# Reading a minibinder interface on a calponin-homology domain protein

The target is a calponin-homology (CH) domain-containing protein from Euthyneura.

Target sequence: MAENRAKKSGLGADIEKKLEYRYDQEEAAGTMTAVMNWVNAVTAGEHEPIANQSQKELHRALRDGVMLCKLINKLLASEGKNKVSFQKKVASPFVAMGNIESYNKGAAEYGLSKEFLFQSGDLWEGRKGPFLNVINGIHSLGFLANSKGFQPAYTGQQTKLLDLE

Starting minibinder: QDYYERFFSREELERALRELLRALRSASGREARFLRRMIEMARRILERMERREEEEEEEEEEEQ

All structures and effects on binding here are computed, not measured, and reflect how a structure prediction model judges the interface.

## Around target Phe94 and Gln87

Step 1 puts Y4V and A42K into the starting binder, and predicted affinity falls sharply. In the starting design, Tyr4 on helix 1 lies against target Phe94, Met97 and Glu101, hydrogen bonding to Glu101 and the Met97 backbone. Binder Ala42, on helix 3, also meets Phe94. The variant cannot be placed reliably, so its contacts are unknown. Valine lacks tyrosine's reach and hydroxyl, and lysine brings bulk and charge to a small nonpolar position, so either could be responsible.

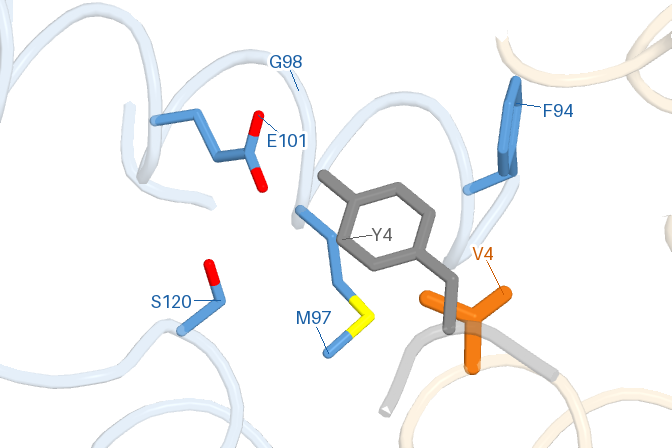
Y4V overlaid on the earlier design's pose, with the old side chain gray, the new one orange and target residues, including Phe94, Met97 and Glu101, blue. Here and below, any dashes link polar atoms that lie close in one sampled model; only those that persist from model to model count as bonds in the text.

Step 2 tries F34I and L35F, which rank far worse than the start. Binder Phe34 on helix 3 normally spans target loop residues Ser85, Phe86 and Gln87 and helix residues Val95, Gly98 and Asn99, while binder Leu35 only grazes Gln87. No trustworthy arrangement emerges for the variant. A branched isoleucine may be unable to cover what the flat ring covers, although the added bulk at position 35 could also matter.

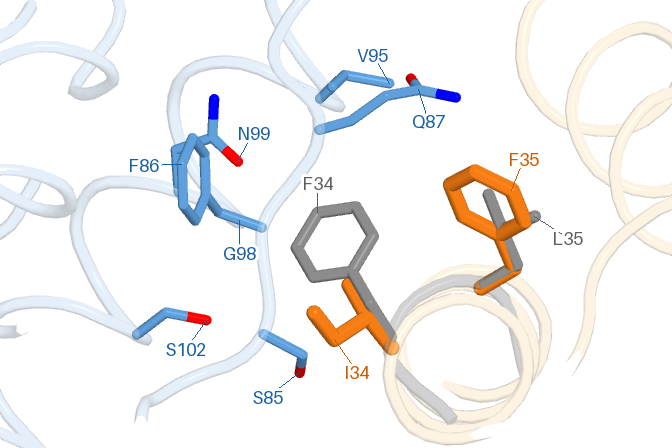
F34I and L35F overlaid on the earlier pose, near target Ser85, Phe86, Gln87 and Val95.

Step 3 combines A23D with R30S, and the design is predicted to bind far more tightly. On binder helix 2, Ala23 hardly reaches target Gln87, whereas Asp23 hydrogen bonds to it. Binder Arg30 rests against target Lys83 and Ser85, while the shorter Ser30 just brushes Val84 and Ser85. The gain may come from the new hydrogen bond, from removing a positive charge beside Lys83, or both. This becomes the best design so far.

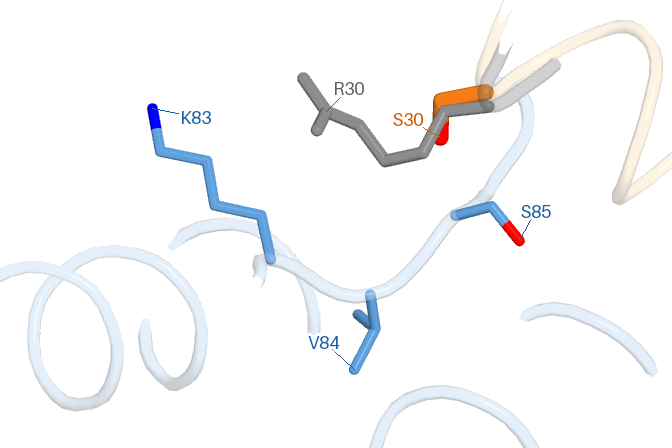
R30S beside target Lys83, Val84 and Ser85.

Step 4 adds A16E and L20Y to that design, a pair expected to reduce affinity greatly. Both helix 2 positions contact target Phe94 before and after. Glu16 gains a hydrogen bond to target Ser92, and binder Ile45 now reaches Phe94. However, binder Asp23 loses its bond to Gln87, and binder Phe34 loses target Val95 and Asn99. Larger side chains beside Phe94 plausibly shift the binder away from its other contacts, and neither is kept.

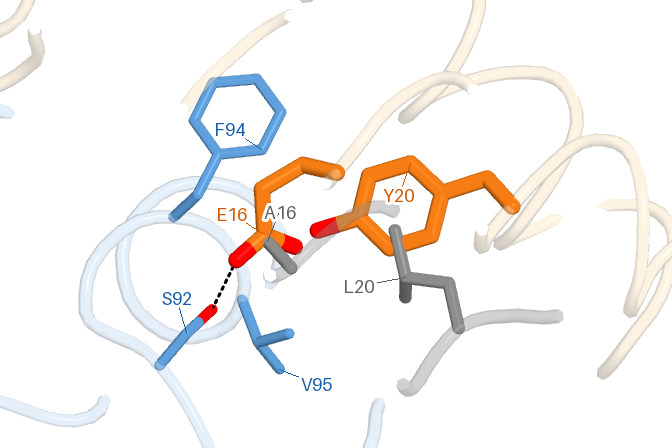
A16E and L20Y with target Ser92, Phe94 and Val95.

In step 5, E40V and M41K go into helix 3, and predicted affinity rises. Position 40 has no consistent target contact with either side chain. Lys41 keeps methionine's contact with target Phe94 and adds a salt bridge to target Glu101, while binder Ile45 also settles against Phe94. Lysine seems to suit this spot because its hydrocarbon stem can lie along the ring while its charged tip reaches the acid, though its effect is not isolated. Both mutations join A23D and R30S in the best design so far.

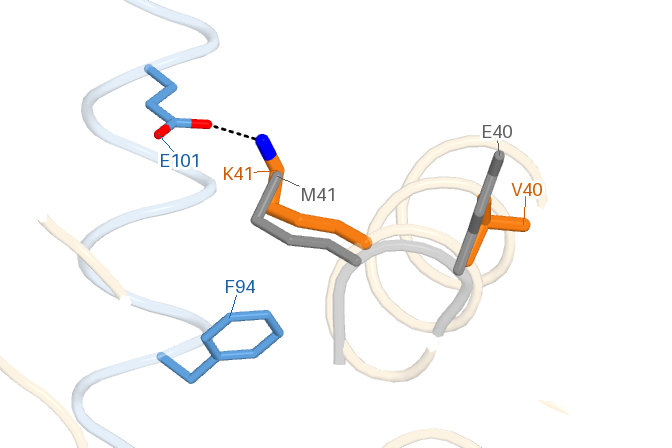
M41K and E40V, shown with target Phe94 and Glu101.

Step 6 makes Y3A and L20V, and the ranking stays about level. Ala3 gives up the tyrosine's contacts with target Met97 and Gly121. Val20 leaves target Phe94 and only skims Val95, and binder Ile45 also loses Phe94. Helix 1 may compensate, since its Phe7 picks up Gly121 and its Tyr4 hydrogen bonds to the backbone of target Gly98. The step 5 design remains the reference.

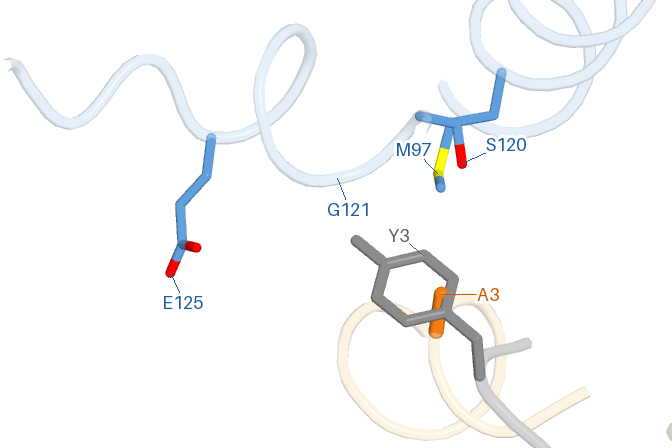
Y3A near target Met97, Ser120, Gly121 and Glu125.

## Along the target loop from Ser85 to Ser92

With E31V and F34D in step 7, the binder is predicted to bind far more weakly. In the best design so far, binder Glu31 leans on target Gln87 and hydrogen bonds to it, next to the broad patch under binder Phe34. The variant has no dependable placement. Valine cannot make that side-chain bond, and aspartate puts a small charged group where a ring was, so both are plausible causes.

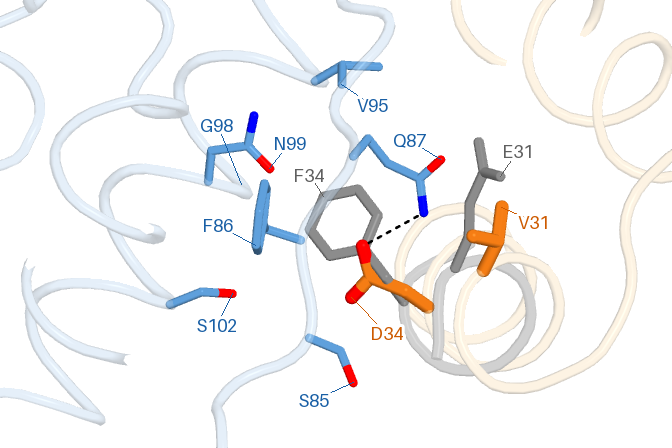
F34D and E31V with target Ser85, Phe86, Gln87, Val95 and Asn99.

Step 8, L35Y with R37N, ranks much worse. Tyr35 turns leucine's marginal contact with target Gln87 into a close one with a hydrogen bond, but binder Glu31 loses its bond to Gln87, and binder Phe34 loses Gln87 and Asn99. Asn37 removes a positive charge near target Lys105, along with arginine's hydrogen bond to target Ser85. One reading is that tyrosine competes for Gln87 and displaces more useful partners.

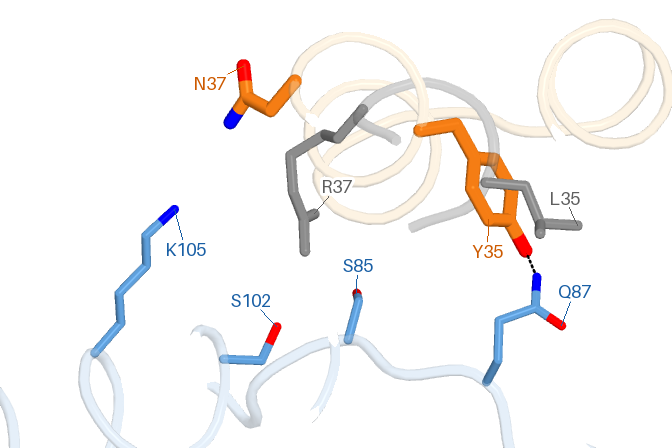
R37N and L35Y among target Ser85, Gln87, Ser102 and Lys105.

Step 9 introduces R18A and E19Q on helix 2, leaving predicted affinity essentially unchanged. Neither Arg18 nor Ala18 holds a lasting contact with the target. Glu19 sits at the fringe of target Ala91 and Ser92, and Gln19 makes firmer contact with Ala91. That small addition at the rim apparently counts for little, and the pair is not carried forward.

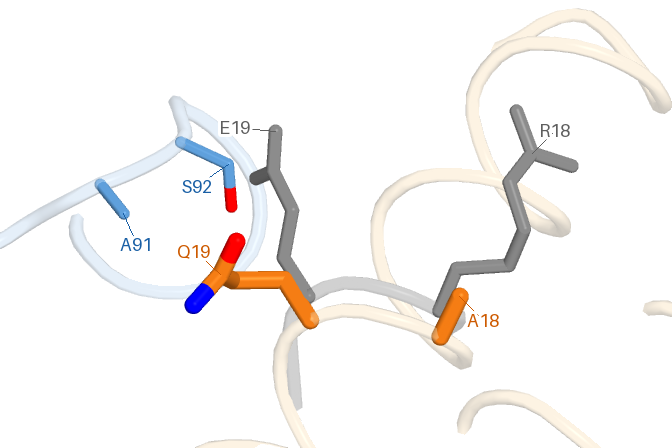
E19Q and R18A, shown with target Ala91 and Ser92.

Step 10 pairs D23R with F34Y, and predicted affinity drops steeply. Arg23 still hydrogen bonds to target Gln87. Tyr34 keeps target Ser85, Phe86 and Gln87 but loses Val95, Gly98 and Asn99. Binder Glu31 also loses its bond to Gln87, and binder Tyr3 and Tyr4 lose their packing against target Met97 and Glu101, respectively. The extra hydroxyl may not fit against the target helix, or the long arginine may push the binder out of position.

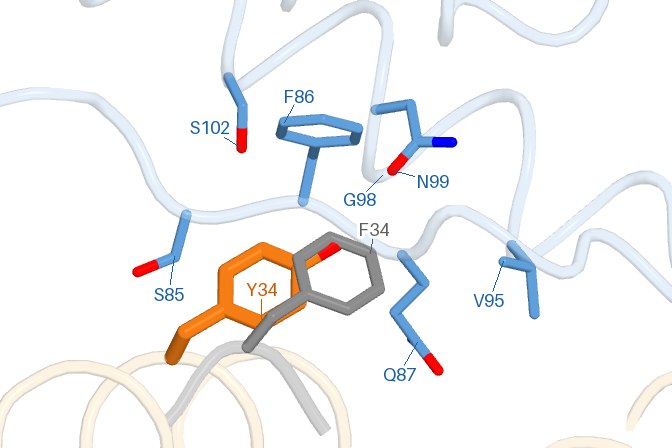
F34Y with target Ser85, Phe86, Gln87, Val95, Gly98 and Asn99.

F8R and F34V, in step 11, are expected to weaken binding severely. Binder Phe8, in the loop after helix 1, ordinarily covers target Pro93, Phe94 and Met97. Arginine would bring charge to that nonpolar surface, and valine is probably too short to span the patch under Phe34. The modelled complex is too uncertain to show what either new residue does.

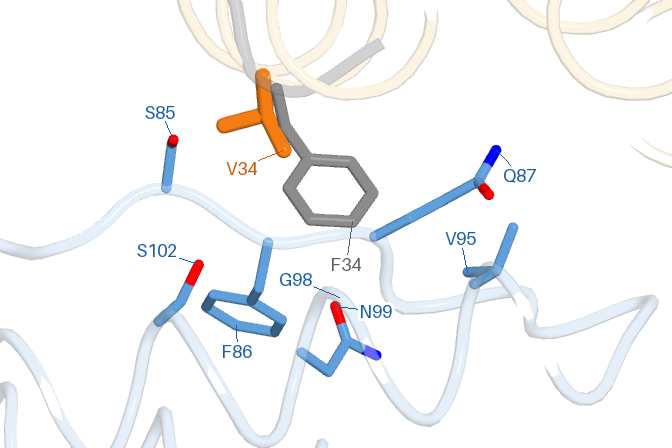
F34V overlaid on the earlier pose, near target Phe86, Gln87, Val95 and Gly98.

## Binder helix 1 and the loop after it

Step 12 tests F8L and S30I, which rank about the same as the best design so far. Leu8 holds on to target Pro93 and Phe94 but not Met97. Ile30 lies against target Lys83 and Ser85, where serine only brushes the loop, and binder Ile45 slips off Phe94. A smaller hydrophobic residue appears acceptable at position 8, unless the two mutations offset each other. Neither is adopted.

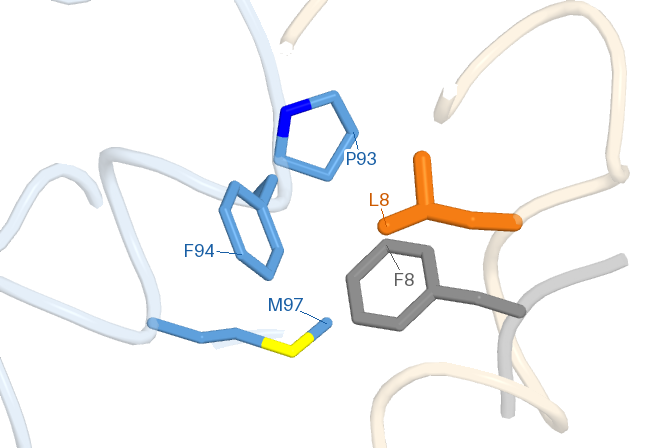
F8L beside target Pro93, Phe94 and Met97.

In step 13, F8M and E19M produce no appreciable change in predicted binding. Of phenylalanine's target partners, Met8 retains only Phe94. Met19 contacts target Ala91 more closely than glutamate does, and binder Ile45 again loses Phe94. As in step 9, reaching Ala91 brings no evident benefit, and the step 5 design stays.

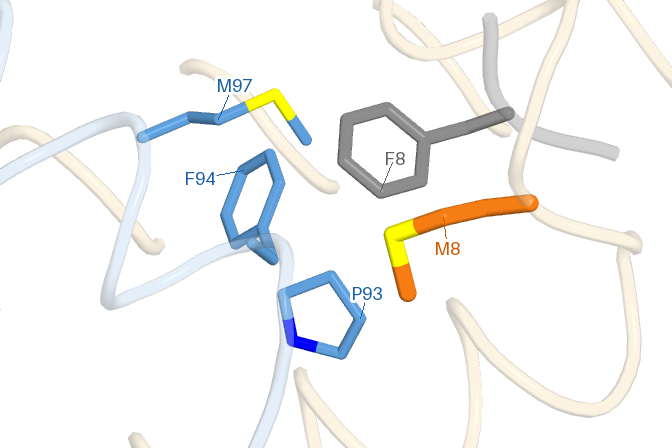
F8M with target Pro93, Phe94 and Met97.

Step 14 repeats F8M, now with R37Y, and predicted affinity holds roughly steady. Met8 touches target Pro93 and Phe94. Tyr37 drops both the hydrogen bond to target Ser85 and the like-charge approach to Lys105, and just grazes Glu101. Binder Ser30 now bonds to Ser85 through its backbone and side chain, perhaps making up the loss. Elsewhere on the binder, Phe7 gains target Gly121, while Tyr3 loses Met97 and Ala16 loses Phe94. The pair is not kept, but it suggests that Arg37 is replaceable, which points toward L35Y as the trouble in step 8.

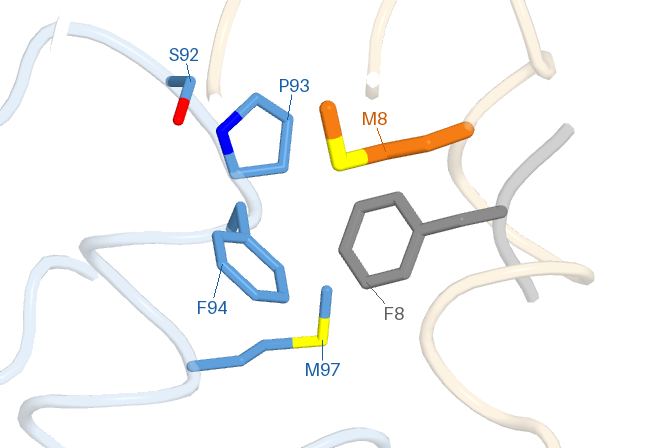
F8M near target Ser92, Pro93, Phe94 and Met97.

Step 15 changes helix 1 with Y4H and F7L, and the variant ranks on a par with the best design so far, without replacing it. His4 loses target Phe94 but keeps Met97 and Glu101, including the hydrogen bond to Glu101. Leu7 retains target Trp124 and gives up Met97 and Glu125. Histidine may preserve what matters about tyrosine here, a ring that can donate a hydrogen bond.

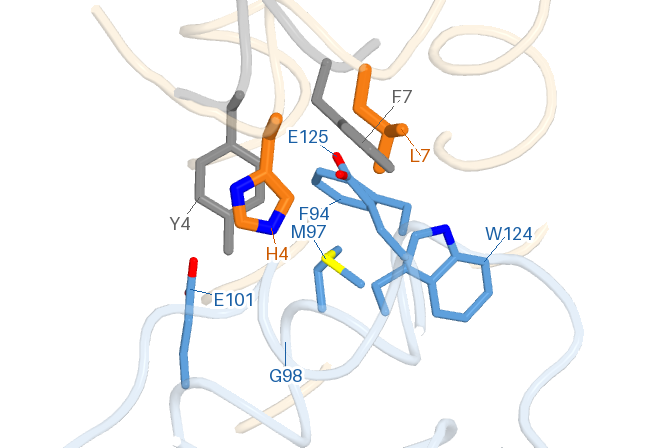
Y4H and F7L with target Phe94, Met97, Glu101, Trp124 and Glu125.

## Binder helix 3 over target Gly98

Step 16 makes F34S and M38L, and the design is predicted to bind much worse. Binder Met38 normally rests on target Phe94 and Gly98, one helical turn from Phe34. The variant finds no convincing bound position. Serine removes nearly all the nonpolar surface at position 34, a likely cause given the earlier substitutions there, but a branched leucine might also fit less well than flexible methionine.

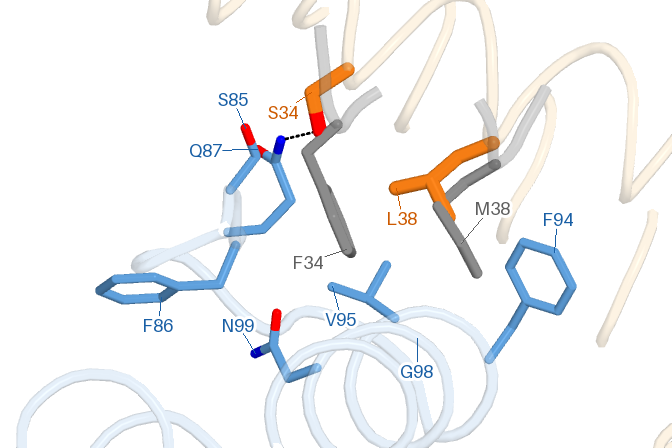
F34S and M38L overlaid on the earlier pose, near target Phe86, Gln87, Phe94 and Gly98.

Step 17 brings Y4K together with F34L, and predicted affinity falls a long way. Lys4 has only a glancing contact with target Met97 and, despite its charge, forms no salt bridge to Glu101. Leu34 keeps target Ser85, Phe86 and Gln87 but loses Val95, Gly98 and Asn99. Binder Asp23 and Glu31 both lose their bonds to Gln87, and binder Phe8 leaves Met97. A new salt bridge from binder Arg6 to target Glu125, and contacts from binder Phe7 and Met38 to target Gly121 and Val95 respectively, do not compensate. Hydrophobicity alone may be insufficient at position 34, though Y4K could share the blame.

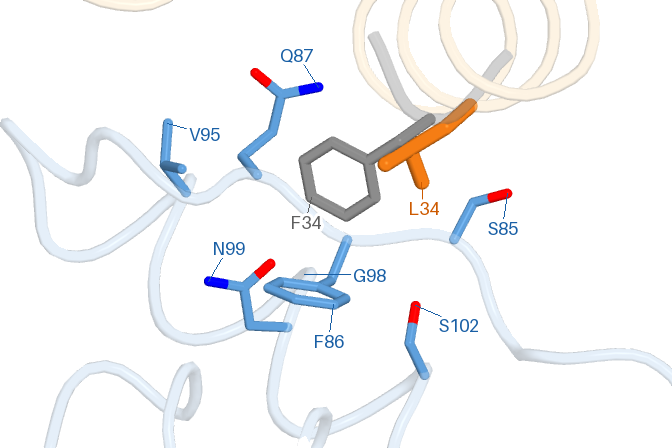
F34L with target Ser85, Phe86, Gln87, Val95, Gly98 and Asn99.

## The interface as a whole

The best design overall is the one from step 5. It carries A23D, R30S, E40V and M41K, ranks far better than the start, and has a confidently predicted interface.

Final sequence: QDYYERFFSREELERALRELLRDLRSASGSEARFLRRMIVKARRILERMERREEEEEEEEEEEQ

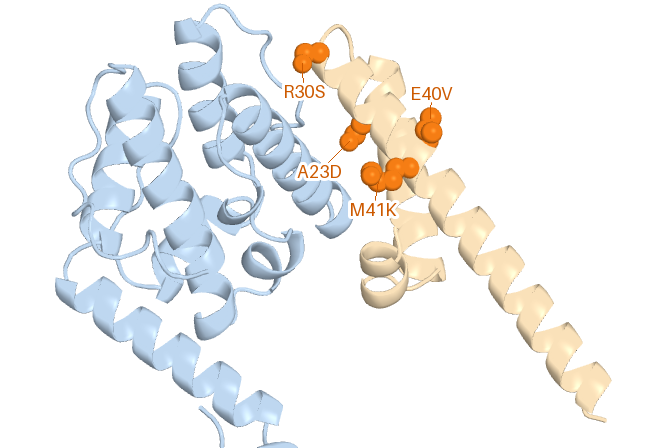
The final complex, with the target pale blue, the binder pale orange and the side chains that differ from the start as orange spheres.

The predictions favor a binder that surrounds target Phe94 with nonpolar surface, supplied here by Tyr4, Phe8, Leu13, Ala16, Leu20, Met38, Ala42, Ile45 and the stem of Lys41. They also favor phenylalanine at binder position 34, bridging the target's loop and helix. Every variant that replaces it, with Ile, Asp, Tyr, Val, Ser or Leu, ranks far worse, although each carries a second mutation.

Around that core, the favored pattern has binder Asp23 and Glu31 hydrogen bonding to target Gln87, and an uncharged residue at position 30 near target Lys83. Target Glu101 is met by Lys41 and a hydrogen-bonding ring, Tyr or His, at position 4. Binder positions 3, 7, 18 and 19 appear forgiving, and position 8 accepts leucine or methionine.

The predictions argue against replacing Phe34, enlarging positions 16 and 20 together, or putting an aromatic ring at position 35. Charge at positions 8 and 42 is also suspect, though less clearly. New contacts seem to be a poor trade when they cost the existing Gln87 hydrogen bonds or loosen the fit of Phe34.